A tyrosine on a strand of the target lies at the heart of this site, where a helix and a short strand of the starting binder both rest against it. The target is an L,D-TPase catalytic domain-containing protein from Chloroflexota, and the binder is a 73-residue minibinder. Nothing here is measured: all structures and effects on binding are computed.

Target sequence: MTATATFTTTPLPTNTPAPTLPPAPSLPPGVESDERWFDLNLSTQRLYAYKGKDLVNSFIVSTGTWMHPTVTGHYRIYVKYRYAPMSGPGYYLPNVPYTMYFYKGYGIHGTYWHDNFGTPMSHGCVNLRTSDAKWAFQWAKVGTTINIHY

Starting binder sequence: MKKLEERVEEELEKALEEYNKTKDFIGIAQRLFEKGRAGDNSEFILYTLAALKLMYEVFGINQMEVEIPPEFQ

Here is the predicted structure of the unmutated complex.
């Protein structure tokens, strides 16, 4: 039995209508009907985790800016690092947690340096809250598809 | 021709030698990352693994949890 979260928070009451499920997706190329995969909507800044056509989870993310856009297309996670160094022009980030690369240096990872999720902010990577990245990391395998679109 | 593990150890050895001379971990790691981004996925794995192992050797962080498919080994 997976342990329930140690800390309980009470969600703020809202008058928001009950969430509706997104329309069932089309399976990306090479994804089987019982296979785990990710759908990333760059327009809405949300990452969806599916098993086949069944939505399992979703997260608000921060992807690349219009100057440094996150690539679109169908990719497979090819390597997973519990902790990864990351470097680019003018920055070095040690121990980036729960990092999964899907195309060259483009990846999905935890984020300890900002909390502006929902706003494109990166040089192309998909920034998740660290807790969300942990879930995604434990969920995904090397070979898991990420489908990236607007 | 060489297996990924051998290539990683070669790059790590060079990086450690440079570190022992310069103590410039950040500069060395940035160079490795630049080399990785210049190549394909396999080159990116190679140089990022070398950078990760260098960080482990220099700072003693023992959290090696990396999943690599066989076609890159």
């Amino acid at each position: 039995m997976t342990a329930t979260a140690t800390f309980t928070t009470t969600p703020l009451p809202t008058n928001t209508p009950a969430p509706t499920l997104p329309p069932a997706p089309s399976l990306p190329p090479g994804v089987e009907s019982d296979e785990r995969w990710f759908d990333l909507n760059l327009s809405t800044q949300r990452l969806y985790a599916y098993k086949g056509k069944d939505l399992v989870n979703s997260f608000i993310v921060s992807t690349g800016t219009w100057m440094h856009p996150t690539v679109t297309g169908h990719y497979r996670i090819y390597v997973k690092y519990r902790y990864a160094p990351m470097s680019g022009p003018g920055y070095y980030l040690p121990n980036v947690p729960y990092t999964m690369y899907f195309y060259k240096g483009y990846g999905i990872h935890g984020t300890y340096w900002h909390d502006n999720f929902g706003t494109p902010m990166s040089h192309g990577c998909v920034n998740l809250r660290t807790s969300d990245a942990k879930w995604a990391f434990q969920w995904a395998k090397v070979g898991t598809t990420i489908n990236i679109h607007y | 021709m060489k297996k990924l593990e051998e290539r990683v150890e070669e790059e790590l050895e060079k990086a450690l030698e440079e570190y022992n001379k310069t103590k410039d971990f950040i500069g060395i790691a940035q160079r490795l990352f630049e080399k990785g981004r210049a190549g394909d996925n396999s080159e990116f794995i190679l140089y990022t693994l070398a950078a990760l192992k260098l960080m482990y050797e220099v700072f003693g962080i023992n959290q090696m949890e990396v999943e690599i498919p066989p076609e890159f080994q």

That tyrosine is target Y81. Each round makes one substitution in the working design, the best binder so far.

## Round 1: F44->M

In predicted binding, F44->M makes the binder far inferior to the starting design. Binder F44, on helix 3, packs against target Y101, K104 and G105. With methionine, the complex cannot be modelled reliably, which suggests that a flexible hydrophobic chain is no substitute for the broad, rigid ring. F44 stays.

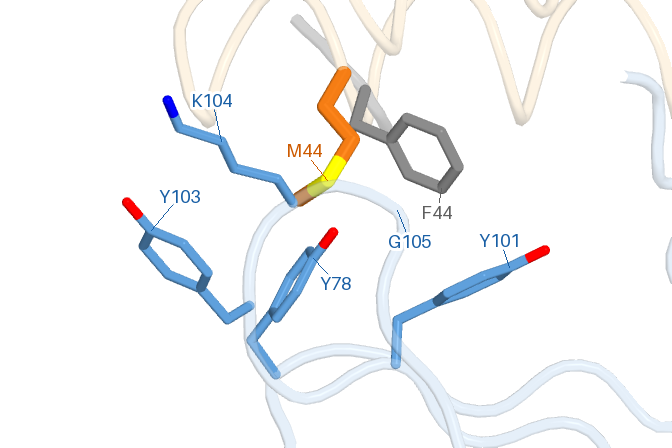
F44->M laid onto the earlier pose, with the old side chain in gray, the new one in orange, and target Y78, Y101, Y103, K104 and G105 in blue. These views use one predicted model apiece and draw its polar contacts as dashes; some don't hold up in repeat predictions, and the text doesn't count them.

## Round 2: F44->D

If F44->D is introduced, binding is predicted to weaken greatly. No trustworthy binding mode emerges. Although target K104 offers a nearby positive charge, aspartate is probably too short to cover the surface around target Y101 and G105, and its charge would be costly to bury. The substitution is dropped.

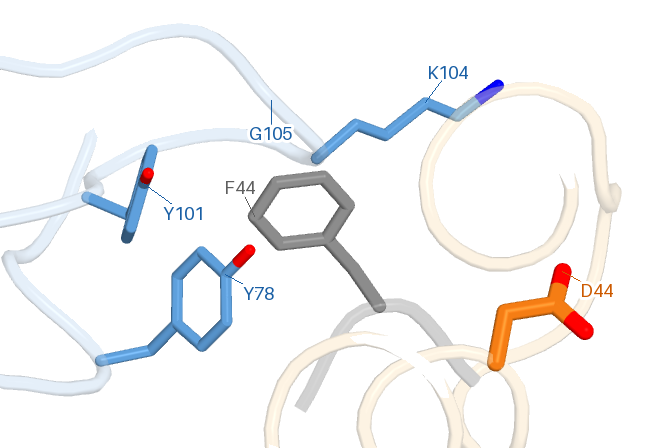
F44->D laid onto the earlier pose, with target Y78, Y101, K104 and G105.

## Round 3: N41->P

The N41->P variant is expected to bind far less tightly than the working design. Binder N41, on helix 3, lies against target Y78 and hydrogen-bonds to the backbone of target K104. The variant's placement is uncertain, so its contacts cannot be read. Proline has no polar side chain for that bond and may also distort the helix. N41 is retained.

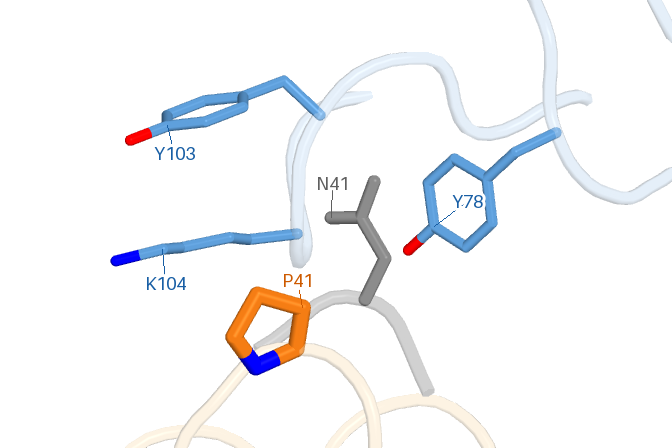
N41->P superimposed on the earlier pose, with target Y78, Y103 and K104.

## Round 4: I45->L

In modelled binding, I45->L makes the binder superior to the working design. Isoleucine at this helix 3 position touches target Y78 and V79, whereas leucine touches only V79. Farther along, binder M55 gains contact with target P85. Moving the side-chain branch away from the backbone may let the helix settle differently, but the contacts do not clearly explain the gain. L45 is carried forward.

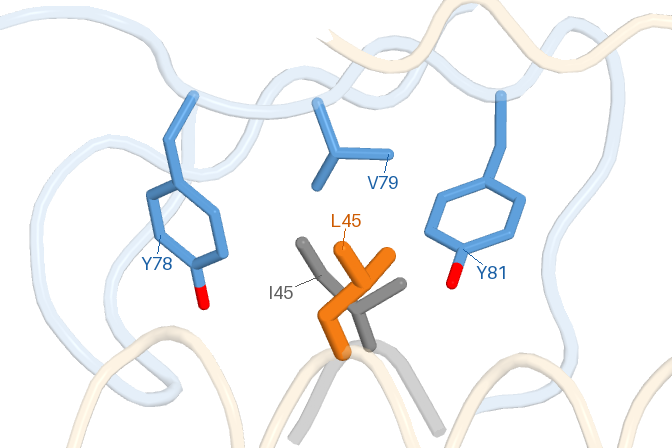
I45->L, with target Y78, V79 and Y81.

## Round 5: A51->I

With A51->I, binding is predicted to improve greatly. Alanine on helix 3 only grazes target P85, while the larger isoleucine packs against its ring. Binder M55 loses its contact with that proline. On helix 2, binder Q30 now rests on target Y92 and hydrogen-bonds to target S87 and the Y91 backbone. The gain plausibly comes from filling space beside the nonpolar proline ring, possibly helped by the adjustment at helix 2. I51 joins the working design.

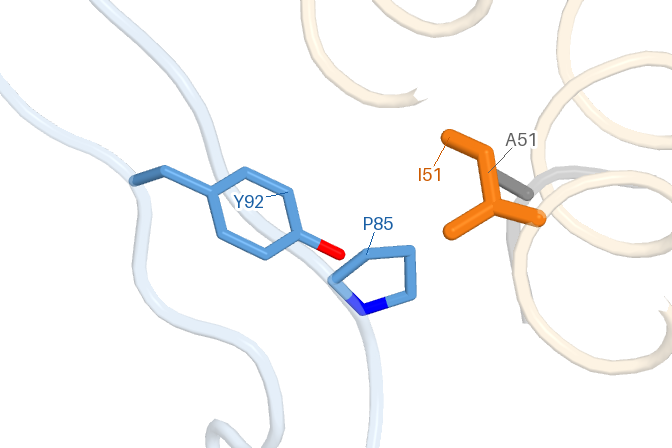
A51->I, with target P85 and Y92.

## Round 6: F44->M

The F44->M variant, now carrying L45 and I51, is expected to bind far less tightly than the working design. Removing the ring that covers target Y101, K104 and G105 again leaves no dependable complex. The gains elsewhere on helix 3 apparently cannot compensate, and F44 stays.

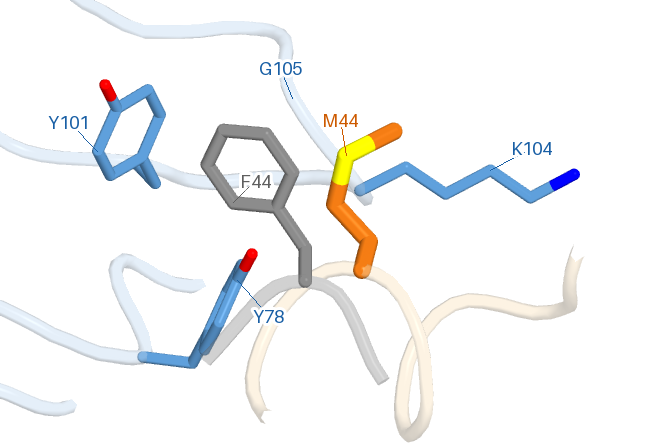
F44->M laid onto the earlier pose, with target Y78, Y101, K104 and G105.

## Round 7: Q30->M

In predicted binding, Q30->M leaves the binder on par with the working design. Methionine keeps the packing against target Y92 but cannot reproduce glutamine's hydrogen bonds to target S87 and the Y91 backbone. Binder R37 also loses its bond to the target S87 backbone. These bonds may add little, or nonpolar packing may offset their loss. Q30 is kept.

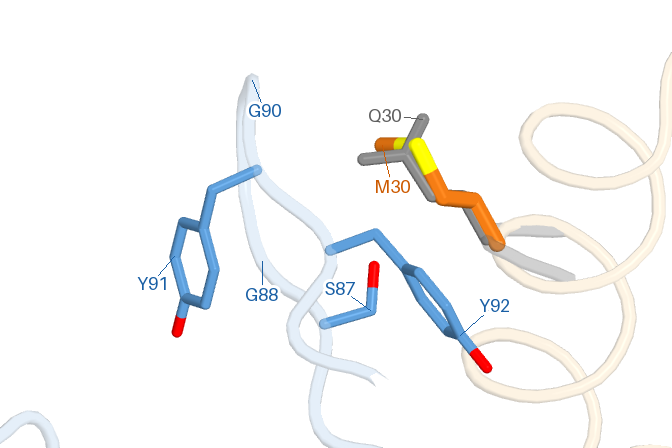
Q30->M, with target S87, G88, G90, Y91 and Y92.

## Round 8: L49->M

If L49->M is introduced, computed binding stays about the same. Both side chains pack from helix 3 against target Y81, and the variant adds a hydrogen bond from its backbone to that tyrosine. Two hydrophobic residues of similar size seem to serve equally well here. L49 remains.

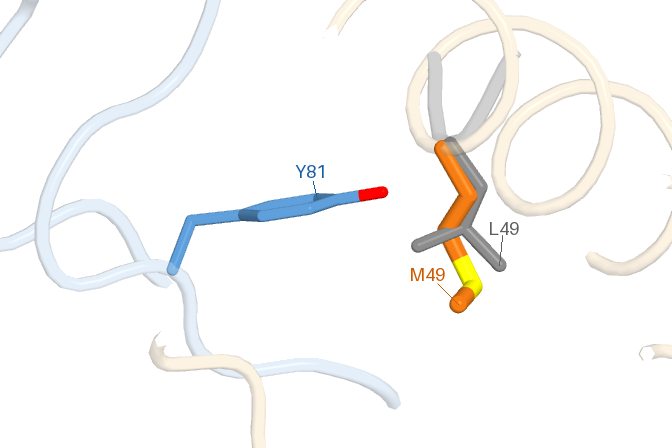
L49->M, with target Y81.

## Round 9: F25->L

The F25->L variant is predicted to bind less tightly than the working design. Binder F25, on helix 2, lies against target Y92, whereas leucine makes no lasting contact with the target. Binder Q30 also loses its bond to target S87, but that loss is tolerated in round 7. The likelier cause is that the shorter, nonaromatic side chain fails to cover the tyrosine. F25 is retained.

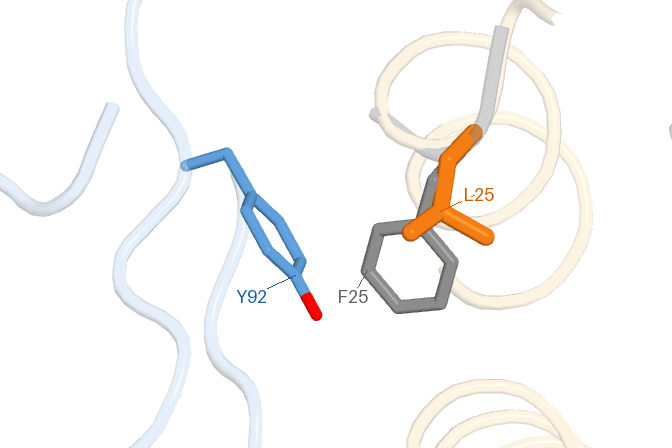
F25->L, with target Y92.

## Round 10: P69->A

In modelled binding, P69->A makes the binder superior to the working design. P69, in the loop after the binder's strand, touches target Y78 and V142. Alanine gives up V142 but still packs against Y78 and forms a backbone-to-backbone hydrogen bond with it. Unlike proline, alanine has an amide hydrogen, which probably lets the pairing with the target strand extend. Binder Q30 loses its bond to target S87. A69 is carried forward.

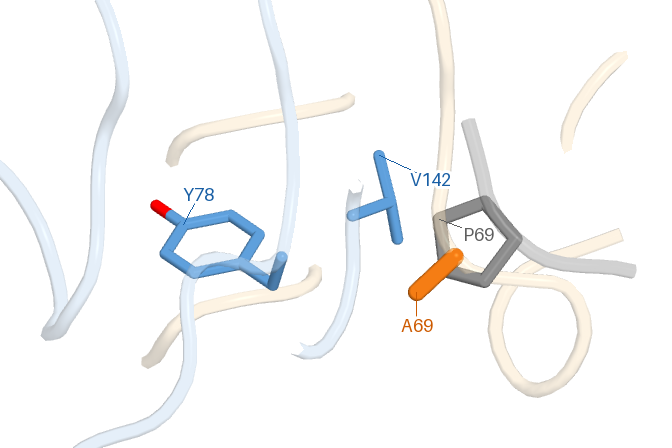
P69->A, with target Y78 and V142.

## Round 11: Q63->L

With Q63->L, binding is expected to stay about the same. This binder loop position rests against target Y83 as either glutamine or leucine. Extra hydrophobicity brings no new partner and apparently no benefit, so Q63 stays.

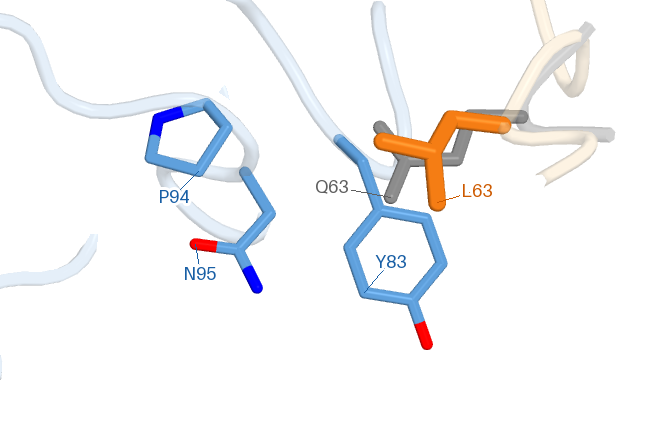
Q63->L, with target Y83, P94 and N95.

## Round 12: L45->I

The L45->I variant is predicted to bind as well as the working design. Restoring isoleucine recovers contact with target Y78 alongside V79, and binder Q30 regains its bond to target S87. Leucine's advantage in round 4 is thus not evident with I51 and A69 present, suggesting that it depends on the surrounding sequence. L45 is kept.

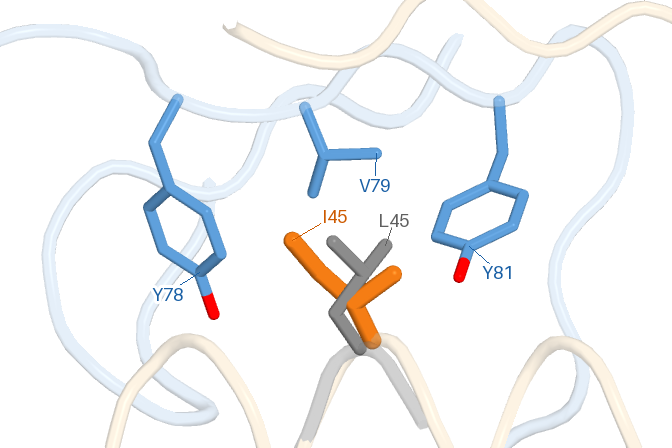
L45->I, with target Y78, V79 and Y81.

## Round 13: Q30->K

In computed binding, Q30->K leaves the binder level with the working design. Lysine preserves the packing against target Y92 and the bond to the Y91 backbone, and adds hydrogen bonds to target S87 and the G88 backbone. As with methionine, altered hydrogen bonding makes little difference, perhaps because water competes for these groups. Q30 remains.

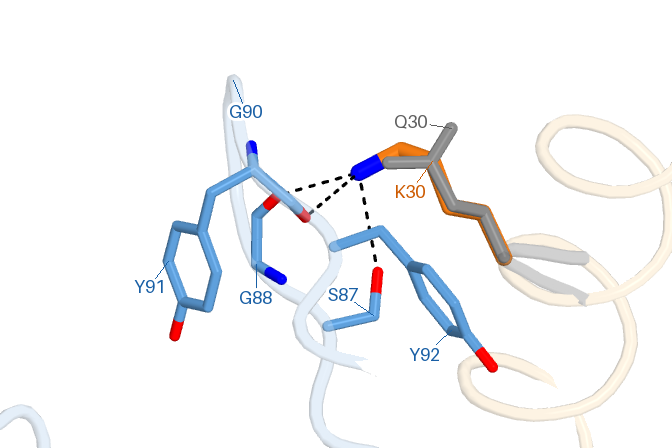
Q30->K, with target S87, G88, G90, Y91 and Y92.

## Round 14: R37->E

If R37->E is introduced, predicted binding is essentially unchanged. Binder R37, on helix 2, hydrogen-bonds to the backbone of target S87, a residue that glutamate only brushes. Tolerance of both the lost bond and the reversed charge suggests a peripheral position. R37 is retained.

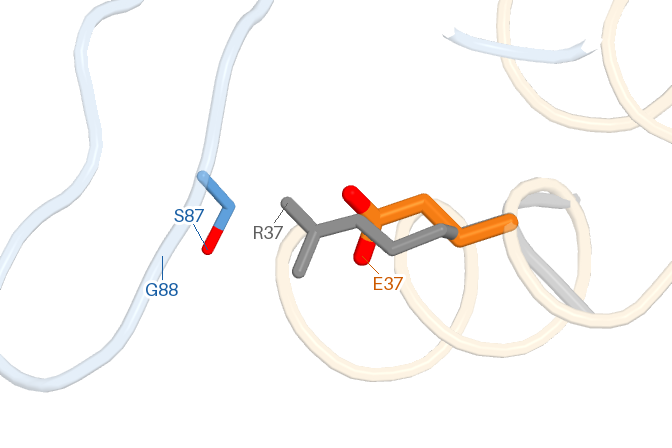
R37->E, with target S87 and G88.

## Round 15: E67->Y

The E67->Y variant is expected to bind about as tightly as the working design. On the binder's strand, tyrosine keeps the backbone pairing and packing with target K80 but gives up the salt bridge to it. The ring reaches target F137, and binder Q30 regains its bond to target S87. The new packing may balance the lost charge pair, or the backbone may matter more than either side chain. E67 stays.

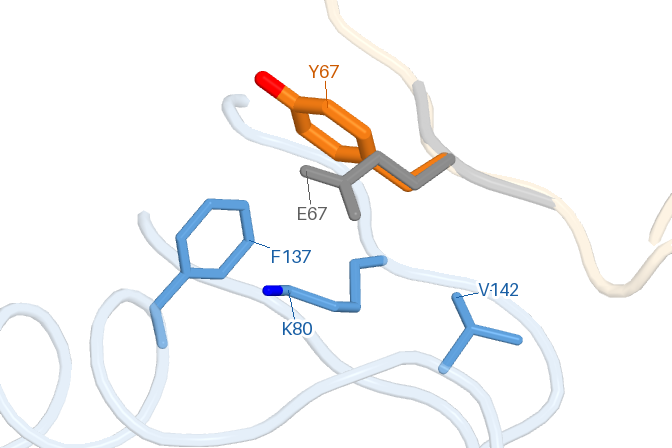
E67->Y, with target K80, F137 and V142.

## Round 16: Q63->T

In modelled binding, Q63->T puts the binder on par with the working design. The smaller, branched threonine still touches target Y83. Together with the leucine result, this suggests that the contact demands no particular shape or polarity. Q63 is kept.

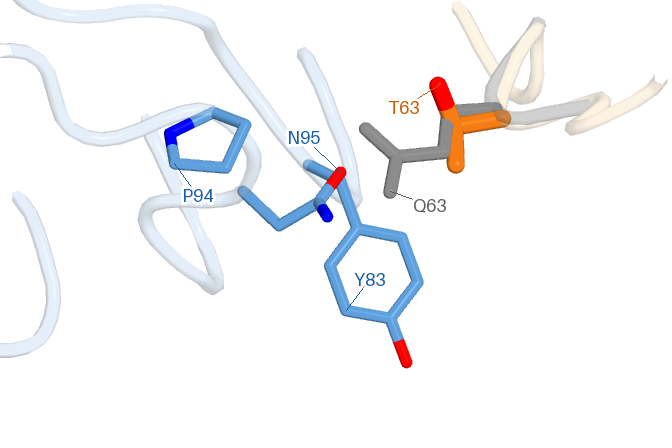
Q63->T, with target Y83, P94 and N95.

## Round 17: N41->D

With N41->D, binding is predicted to stay about the same. Aspartate keeps asparagine's packing against target Y78 and a hydrogen bond to the target K104 backbone. Elsewhere, binder Q30 regains its bond to target S87, and binder E67 loses its salt bridge to target K80. Unlike proline, aspartate resembles asparagine in shape and accepts hydrogen bonds, which probably explains the tolerance. N41 remains.

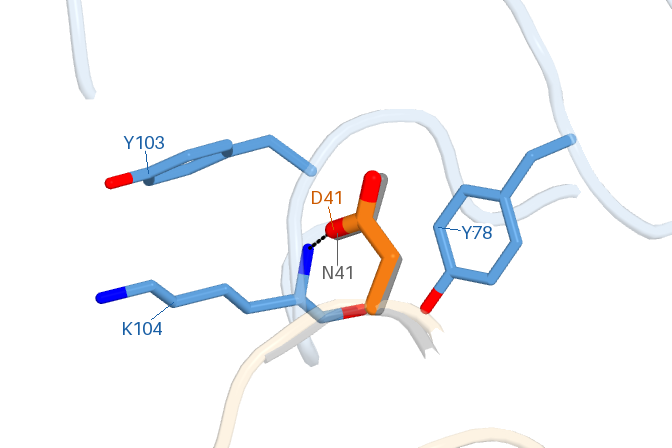
N41->D, with target Y78, Y103 and K104.

## The final design and what the target favors

The best design overall comes from round 10 and carries I45->L, A51->I and P69->A. It is predicted to bind far better than the starting design, and its interface is modelled with confidence.

Final binder sequence: MKKLEERVEEELEKALEEYNKTKDFIGIAQRLFEKGRAGDNSEFLLYTLAILKLMYEVFGINQMEVEIAPEFQ

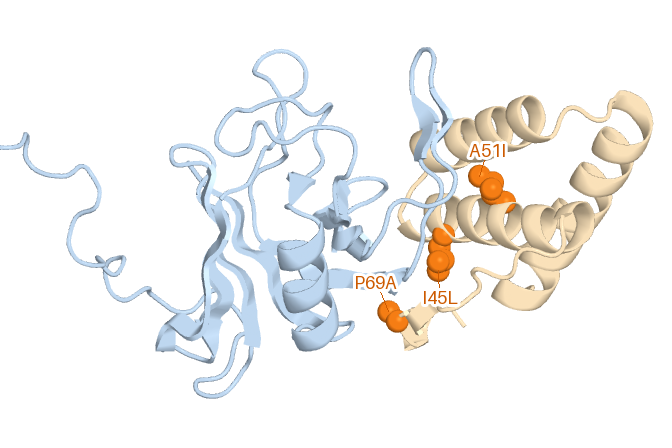
The final complex, with the target in pale blue, the binder in pale orange, and the side chains that differ from the start as orange spheres.

The predictions favor aromatic side chains at two binder positions: F44 against target Y101, K104 and G105, and F25 against target Y92. Helix 3 should present a mostly hydrophobic face to target V79, Y81 and P85, with isoleucine strongly preferred over alanine at binder position 51. In the final design, position 45 accepts leucine or isoleucine, and an earlier comparison suggests that 49 accepts leucine or methionine. Binder position 41 suits a short polar residue, asparagine or aspartate, that bonds to the target K104 backbone.

The models also favor backbone pairing of binder positions 65, 67 and 69 with target R82, K80 and Y78. Side chains at binder positions 30, 37, 63 and 67 tolerate the substitutions tried, with no clear gain. The choices to avoid in the binder, on these predictions, are methionine or aspartate at 44, leucine at 25, and proline at 41 or 69.